# Shaping an antibody against a DUF3606 domain-containing protein

The starting design is an antibody Fv, a paired heavy and light variable domain, set against a helical surface of a DUF3606 domain-containing protein from Flavobacteriaceae. Nothing here has been assayed: structures and effects on binding are all model predictions.

Target: MEDYTTLDKEYIKAFNQGYILAQETGLKADTLDKMKSDKLQKLNINSTRLNVVKLGMKQYETDQAQEKTKQKEKSHEQKHDDRSKGRSR

Starting design: VH: EVQLVESGGGLVQPGGSLRLSCAASGFDVEPFIIHWVRQAPGKGLEWVASILAAGGRTYYADSVKGRFTISADTSKNTAYLQMNSLRAEDTAVYYCARNLFKRGRIREGSIGYWGQGTLVTVSS VL: DIQMTQSPSSLSASVGDRVTITCRASQSISDDLAWYQQKPGKAPKLLIYSASSLQSGVPSRFSGSRSGTDFTLTISSLQPEDFATYYCQQYYKAPLTFGQGTKVEIK

Co-folded model of the target and the binder:
């Protein structure tokens, strides 16, 4: 029987590492694919963790895009009473 | 805004099959843990199954092992619960749920978001 | 499997009362315990995670604590909207398990 918490803990560490890395450095997930292995090793990212770290980085990118959309929608609502919100962003 | 919408509930005969869907929006299913939790009428909460799609890991309660299969289709951002060999005691509202994600961190195991539930009735 | 023994199974209280609900784990679960509130016909709602951390949007009258394998949910001053059923849940390991629930009713 596989221990649910044991495997999920290593996954969670790698995901959270990726999110924080993107937040602190501004690096994009796709940039990690182009890094040399010695640079990845200095970040404690091996081949096992790499895809999960990228998922965390992509989640930060998604959160930033959603935050910018919310800020634009609030700006439009505050300035106009009948204006449509429905432009692509 | 995180949303989970269950569908596929209904009335089914004992021994029958039903597939529940959990359509997710506001987040990608792949990196998160999706749970199915059920509640028989007038009873408490019972965990049924979990999936971590990114890792290909699934977990089942003993009461459903061999009969139920949890899965995910990340391209459709949807999780599924295939229920086979249904019994009267499987009658319940089935909730789809996601783990808590807070301040940029997955908080494993605790359930931060719940769908509205879908009723499954197993009756002759 | 980790059993979660919740007590009492029900209680009656008046608006303004201090309410205490307890949950005991059959083994150590660290702080990996959550509390949920459920009203009739609705999905559960997360109140407390990590034994004592308050979820966003949950009023400060709710608090959680741990002593060993004993966990407590406290409502410091019961409000009309707090009449509901409360569940604890451990997430230390699978199978994930819930307490049997505590129904809080108006006296």
């Amino acid at each position: 029987m596989e221990d649910y918490t044991t495997l999920d803990k290593e996954y969670i560490k790698a995901f959270n590492q990726g999110y924080i890395l993107a937040q602190e450095t501004g690096l994009k997930a796709d940039t990690l694919d182009k890094m040399k292995s010695d640079k990845l090793q200095k970040l404690n990212i091996n081949s096992t963790r790499l895809n999960v770290v990228k998922l965390g980085m992509k989640q930060y990118e998604t959160d930033q895009a959603q935050e910018k959309t919310k800020q634009k929608e609030k700006s439009h609502e505050q300035k106009h009473d009948d204006r449509s919100k429905g432009r692509s962003r | 805004e995180v949303q989970l919408v269950e569908s596929g509930g209904g009335l089914v005969q004992p021994g029958g099959s039903l597939r529940l869907s959990c359509a997710a929006s506001g987040f990608d299913v792949e990196p998160f843990i999706i749970h199915w939790v059920r509640q028989a009428p007038g009873k408490g909460l019972e965990w049924v199954a979990s999936i971590l799609a990114a890792g290909g890991r699934t977990y089942y309660a003993d009461s459903v092992k061999g009969r139920f299969t949890i899965s995910a289709d990340t391209s459709k951002n949807t999780a599924y619960l295939q229920m086979n060999s249904l019994r009267a005691e499987d009658t319940a509202v089935y909730y789809c749920a996601r783990n808590l994600f807070k301040r940029g961190r997955i908080r494993e195991g605790s359930i931060g978001y719940w769908g509205q539930g879908t009723l499954v009735t197993v009756s002759s | 499997d980790i059993q979660m023994t919740q007590s009492p199974s029900s209680l009656s209280a008046s608006v303004g009362d201090r309410v205490t609900i307890t949950c005991r784990a059959s083994q150590s679960i660290s702080d990996d315990l959550a509390w949920y509130q459920q009203k009739p016909g609705k999905a559960p709602k997360l109140l407390i995670y990590s034994a004592s951390s308050l979820q966003s949007g949950v009023p400060s009258r709710f608090s959680g604590s741990r002593s060993g394998t004993d966990f407590t949910l406290t409502i410091s001053s019961l409000q009309p909207e707090d009449f509901a059923t409360y569940y604890c849940q451990q997430y230390y390991k699978a199978p994930l398990t819930f307490g049997q629930g505590t129904k809080v009713e108006i006296k």

Numbering runs sequentially along each chain, without an antibody numbering scheme. The heavy chain makes most of the initial contact. In its first binding loop, CDR-H1, Pro31 hydrogen-bonds through its backbone to target Tyr11, and Phe32 rests on target Gln59. CDR-H2 lies along target Asp3, Tyr4, Leu7 and Tyr11, while CDR-H3 covers target Ile12, Phe15, Asn16, Tyr19 and Gln59. Light-chain Ala94, in CDR-L3, touches target Tyr4.

Each round alters the current lead, the best design so far, and is judged against it.

## CDR-H3, CDR-L3 and the target's N-terminal stretch

In round 1, heavy-chain Arg105Lys + light-chain Leu96Val is expected to leave affinity about where it is. Lysine, long and positive like arginine, takes over the packing against target Asn16, and neither light-chain residue holds a steady contact. The pose shifts, but the starting design remains the lead.

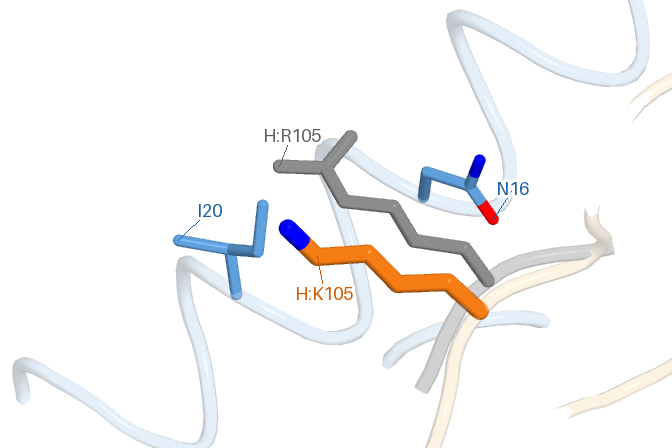
Heavy-chain Arg105Lys near target Asn16 and Ile20, with the old side chain gray, the new one orange and target residues blue. The close-ups each come from a single predicted structure, whose polar contacts are dashed; the text goes by what most predictions agree on, which may be fewer bonds.

If heavy-chain Tyr59Pro + Glu108Gly + light-chain Tyr92Glu is introduced in round 2, the predicted verdict is improvement. Light-chain Tyr92 has no steady contact, whereas its replacement forms a salt bridge with target Lys9, as does light-chain Asp32. Heavy-chain position 59 moves from target Asp3 and Tyr4 to Thr6, and heavy-chain Gly108 gives up most of the contact with target Ile12. Charge pairing is a plausible source of the gain, though no change is isolated. All three are carried forward.

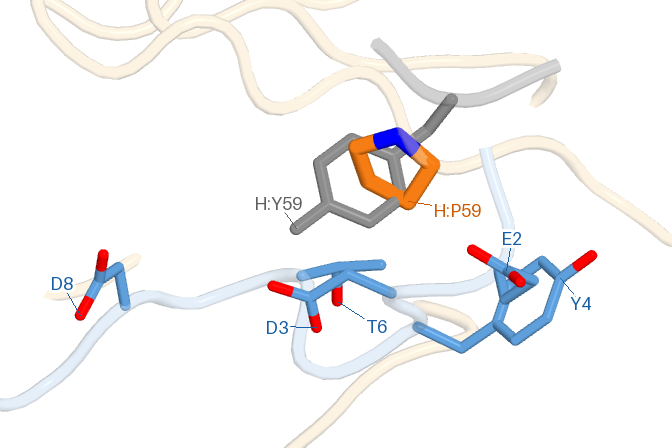
Heavy-chain Tyr59Pro beside target Asp3, Tyr4 and Thr6.

Round 3, heavy-chain Glu30Phe + light-chain Ala94Tyr, likely gives a far better binder than the current lead. Heavy-chain Glu30 only grazes target Tyr11 and Leu55, while phenylalanine settles on Leu55, a natural nonpolar partner. Light-chain Ala94 by now hardly reaches target Tyr4. Tyrosine packs against target Tyr4 and Thr5, makes a backbone hydrogen bond with Thr5 and hydrogen-bonds to Asp8. Heavy-chain Arg57 also gains contact with target Tyr4. Both rings seem to fill underused space, and both are kept.

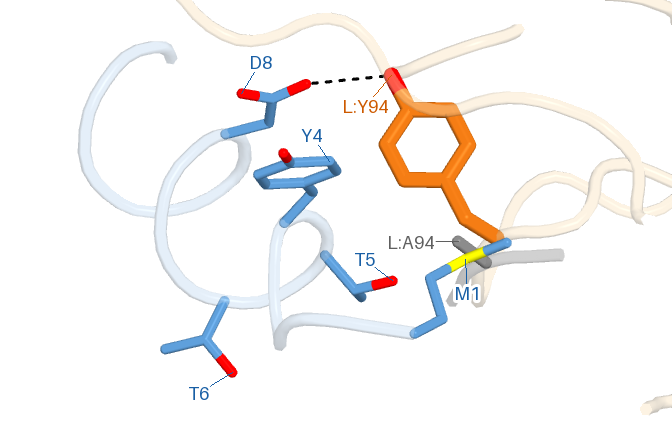
Light-chain Ala94Tyr among target Tyr4, Thr5 and Asp8.

When heavy-chain Gly109His is applied in round 4, the predicted hold on the target strengthens. Glycine makes no steady contact, but histidine lies against target Asp8 and hydrogen-bonds to it, a good use of a ring that can donate to a carboxylate. This lone change earns the credit and joins the lead.

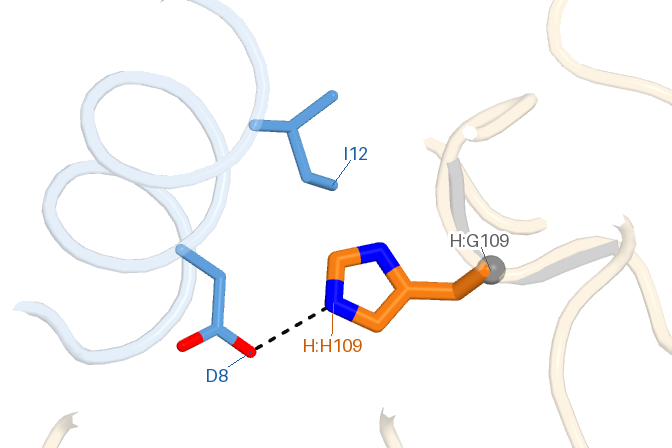
Heavy-chain Gly109His next to target Asp8 and Ile12.

## The heavy-chain loops along the helical face

Under round 5's heavy-chain Phe32Tyr + Leu52Val, the modelled interface becomes much weaker. The shorter valine still meets target Tyr11, but the tyrosine scarcely reaches target Gln59. Heavy-chain Phe101 also loses that glutamine, and heavy-chain Arg57 loses a hydrogen bond to the backbone of target Leu7. Modest substitutions seem able to unsettle neighboring loops, and the pair is dropped.

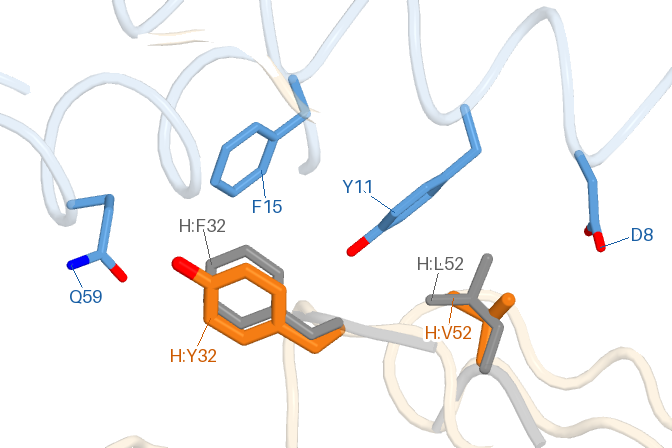
Heavy-chain Leu52Val and Phe32Tyr with target Tyr11, Phe15 and Gln59.

The predicted effect of round 6, heavy-chain Phe32Tyr + Phe101Ile + Ile106Glu, is strongly unfavorable. This time the tyrosine packs on target Phe15 and Gln59, while the new isoleucine keeps only Phe15, leaving Tyr19 and Gln59. Glutamate retains the backbone hydrogen bond to target Asn16 but loses the packing on Ile12 and Phe15, nonpolar residues that offer a charge little. Heavy-chain Arg57 and His109 lose hydrogen bonds too. Despite some new contacts elsewhere, the lead stands.

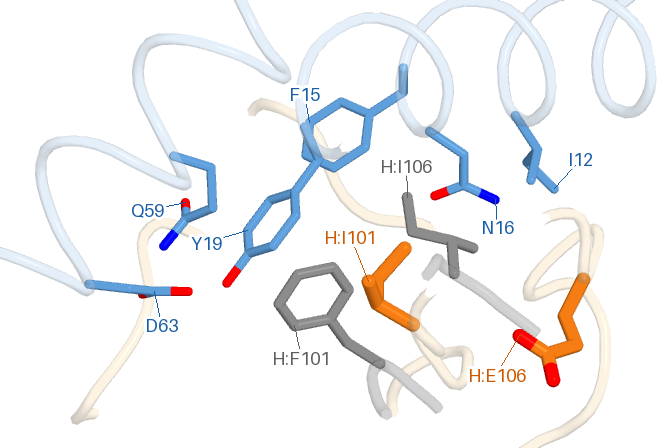
Heavy-chain Phe101Ile and Ile106Glu facing target Ile12, Phe15, Asn16 and Tyr19.

In round 7, heavy-chain Pro59Leu is expected to lower affinity. In the current lead the proline sits on target Tyr4. Leucine does the same, and light-chain Tyr94 even gains target Met1, so the contacts do not explain the loss. Proline stays, its rigidity perhaps helping to shape this edge of CDR-H2.

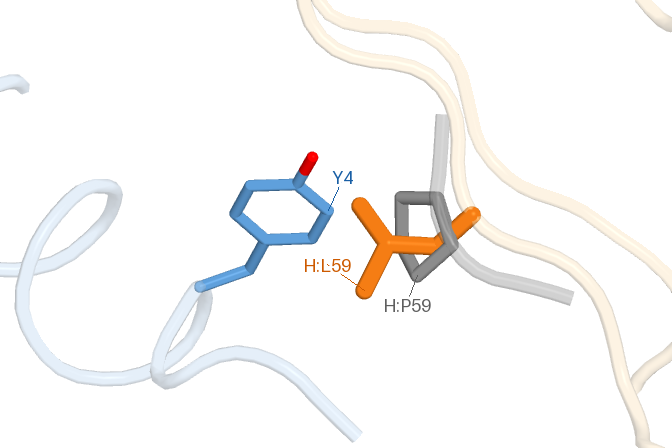
Heavy-chain Pro59Leu against target Tyr4.

With heavy-chain Thr58Phe + Phe101Trp + light-chain Glu92Gln in round 8, the predicted verdict is severe impairment. Where threonine only brushes target Tyr4, phenylalanine presses on the charged Asp8. Tryptophan keeps the contacts with target Phe15, Tyr19 and Gln59. Glutamine hydrogen-bonds to target Lys9 but cannot form the salt bridge, and light-chain Lys93 leaves target Thr5. Added bulk or lost charge could be responsible, and none of the changes is kept.

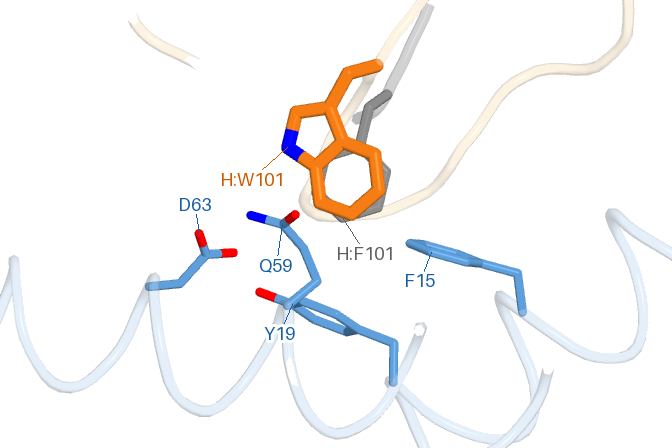
Heavy-chain Phe101Trp near target Phe15, Tyr19 and Gln59.

Round 9, heavy-chain Pro31Ile + Arg57Glu + Thr58Gly, likely yields a poorer binder than the current lead. Isoleucine preserves proline's contacts and adds target Leu55, and glycine is as peripheral as threonine. Arginine packs on target Tyr4 and Leu7, hydrogen-bonds to the Leu7 backbone and forms a salt bridge with Asp8. Glutamate loses nearly all of this, plausibly repelled by that aspartate. Heavy-chain Phe32 and Phe101 also lose target Gln59, and the set is discarded.

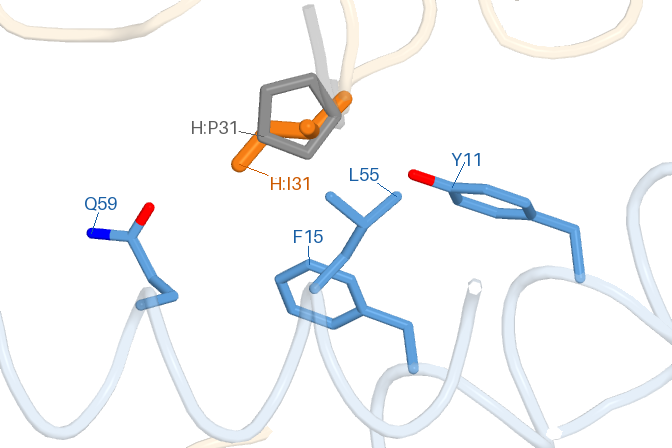
Heavy-chain Pro31Ile with target Tyr11, Phe15 and Leu55.

## Around target Tyr11, Ile12 and Phe15

When heavy-chain Leu52Asp + Gly104Thr + Ile106Leu is applied in round 10, predicted binding weakens sharply. The variant cannot be placed on the target with confidence, so its contacts are unknown. In the lead, which stands, these positions respectively pack on target Tyr11, skim Asn16 and Tyr19, and cover Ile12 and Phe15. A charge against an aromatic ring or a stiffer CDR-H3 might be the cause.

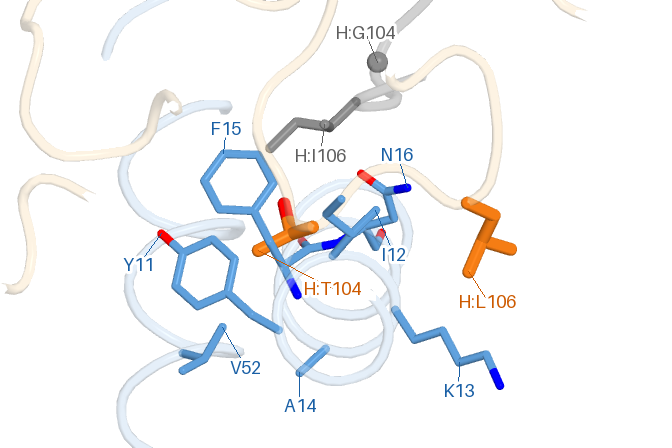
Heavy-chain Gly104Thr and Ile106Leu, overlaid on the earlier design's pose, near target Ile12, Phe15 and Asn16.

Under heavy-chain Phe101Thr in round 11, the modelled interface is neither clearly stronger nor weaker. Phenylalanine spans target Phe15, Tyr19 and Gln59, yet threonine makes no steady contact at all. Heavy-chain Phe32 picks up target Phe15, which may compensate. The lead keeps its phenylalanine, but a residue with broad contacts can evidently be dispensable.

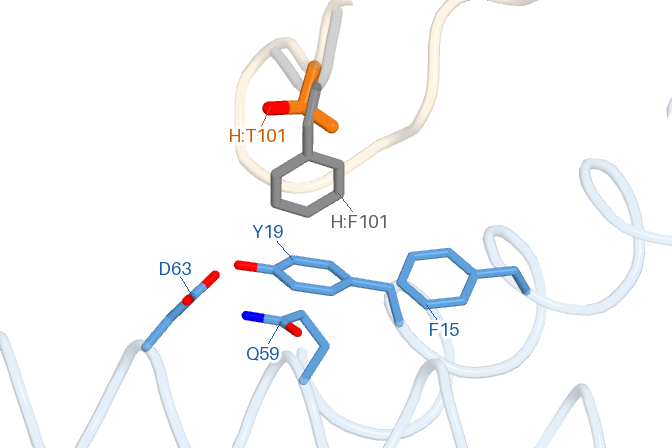
Heavy-chain Phe101Thr opposite target Phe15, Tyr19 and Gln59.

The computed effect of round 12, heavy-chain Phe30Leu + Leu52Tyr, is unfavorable. The new leucine still packs on target Leu55, and the tyrosine spreads from target Tyr11 onto Asp8 and Ile12. However, heavy-chain Pro31 loses its backbone hydrogen bond to target Tyr11, heavy-chain Ala54 loses the same residue, and heavy-chain Phe32 leaves target Gln59. The larger ring may displace its neighbors, though the changes are not separated. Neither is retained.

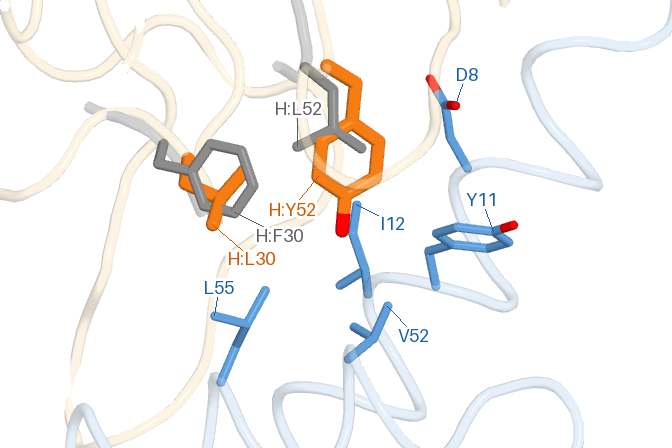
Heavy-chain Leu52Tyr and Phe30Leu with target Asp8, Tyr11, Ile12 and Leu55.

In round 13, heavy-chain Ile106Ser is expected to reduce affinity. The backbone hydrogen bond to target Asn16 survives, but the packing on Ile12 and Phe15 disappears, and heavy-chain Phe101 loses target Gln59. As a lone change, this suggests that isoleucine's nonpolar side chain matters in itself, and isoleucine stays.

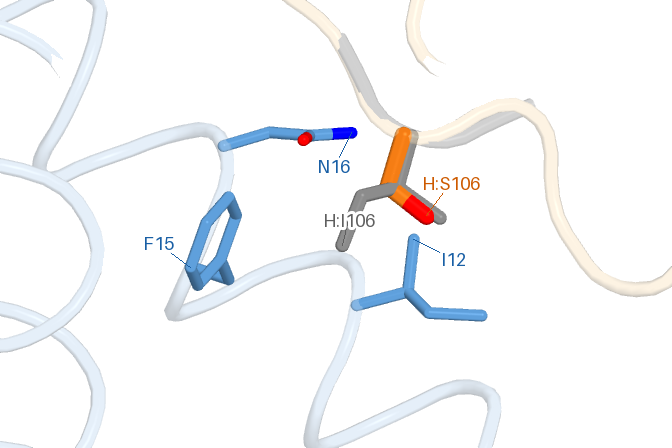
Heavy-chain Ile106Ser beside target Ile12, Phe15 and Asn16.

## Near target Asn16, Lys9 and Asp8

If heavy-chain Arg105His + light-chain Glu92Gln is introduced in round 14, the predicted verdict is little change, and the lead stands. Histidine packs on target Asn16 and Ile20 as arginine does. Glutamine keeps the backbone hydrogen bond with target Lys9 and substitutes a hydrogen bond for the salt bridge. A neutral partner thus seems adequate, which points toward the heavy-chain changes as the trouble in round 8.

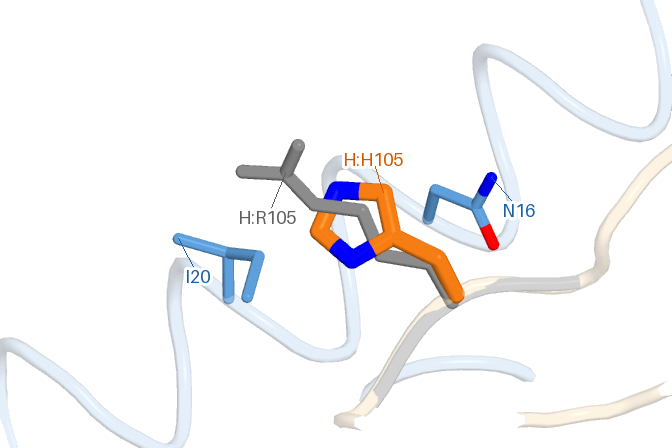
Heavy-chain Arg105His alongside target Asn16 and Ile20.

Round 15, heavy-chain Arg105His alone, likely binds on par with the current lead and is not adopted. The contacts with target Asn16 and Ile20 again persist. With lysine also tolerated in round 1, this position appears to supply packing that several side chains can provide.

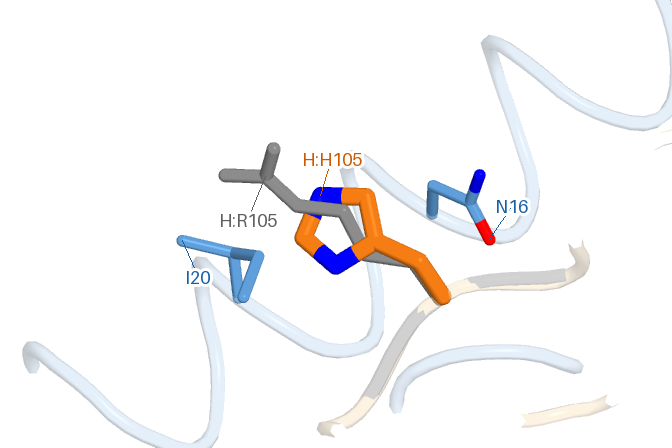
Heavy-chain Arg105His with target Asn16 and Ile20.

When heavy-chain Gly108Leu is applied in round 16, predicted binding weakens greatly. Glycine hardly meets target Ile12, whereas leucine packs on both Lys9 and Ile12, but heavy-chain Arg105 comes away from target Asn16 and Ile20. CDR-H3 probably needs the room or backbone freedom that glycine allows, consistent with the gain in round 2 when it replaces glutamate. Glycine remains.

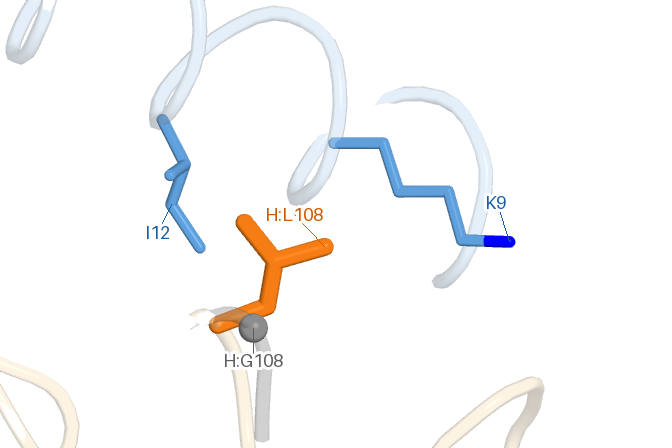
Heavy-chain Gly108Leu by target Lys9 and Ile12.

Under round 17's heavy-chain Arg57Ser + light-chain Glu92Asp + Lys93Ser, the modelled interface stays about as strong. The heavy-chain serine loses target Leu7 but keeps Tyr4 and hydrogen-bonds to Asp8 in place of the salt bridge. On the light chain, aspartate preserves the bonds to target Lys9, and serine still packs on target Thr5. Arginine therefore seems replaceable, at least in this combination, and the lead is unchanged.

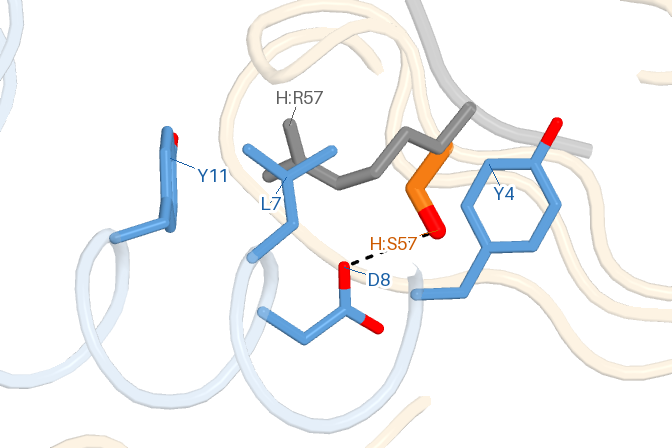
Heavy-chain Arg57Ser near target Tyr4, Leu7 and Asp8.

## What the target asks of a binder

The best design is the round 4 lead, carrying heavy-chain Glu30Phe + Tyr59Pro + Glu108Gly + Gly109His and light-chain Tyr92Glu + Ala94Tyr. It is predicted to bind far better than the starting design, with a confidently modelled interface.

Final design: VH: EVQLVESGGGLVQPGGSLRLSCAASGFDVFPFIIHWVRQAPGKGLEWVASILAAGGRTPYADSVKGRFTISADTSKNTAYLQMNSLRAEDTAVYYCARNLFKRGRIRGHSIGYWGQGTLVTVSS VL: DIQMTQSPSSLSASVGDRVTITCRASQSISDDLAWYQQKPGKAPKLLIYSASSLQSGVPSRFSGSRSGTDFTLTISSLQPEDFATYYCQQYEKYPLTFGQGTKVEIK

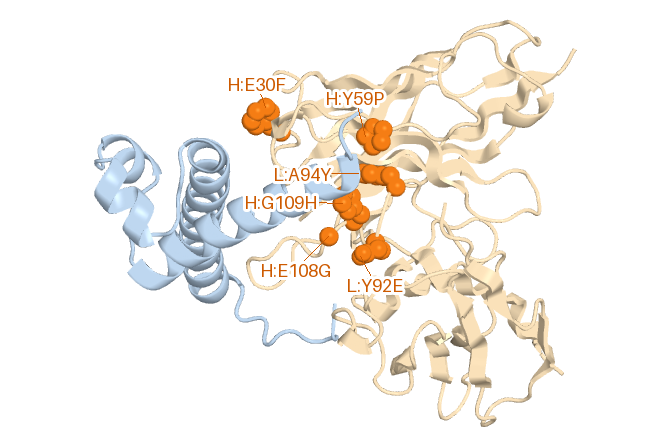
The whole final complex, with the target pale blue, the binder pale orange and side chains that differ from the start as orange spheres.

The predictions favor nonpolar cover for the target's nonpolar residues: heavy-chain Ile106 on target Ile12 and Phe15, heavy-chain Leu52 on target Tyr11, and heavy-chain Phe30 on target Leu55. Of these, only Ile106 is tested alone. Toward the target's N-terminus, they favor hydrogen-bond donors for target Asp8, notably heavy-chain His109 and light-chain Tyr94, whose ring also covers target Tyr4 and Thr5. Target Lys9 suits an acid or amide at light-chain position 92.

Heavy-chain Pro59 and Gly108 are worth preserving, probably for loop shape, while heavy-chain positions 101 and 105 allow some latitude. The predictions disfavor bulk at heavy-chain 108 and a small polar or charged residue at 106. With less certainty, since these come only in combinations, they also disfavor tyrosine at heavy-chain 32, replacing heavy-chain Leu52, and an acid at heavy-chain 57 facing target Asp8.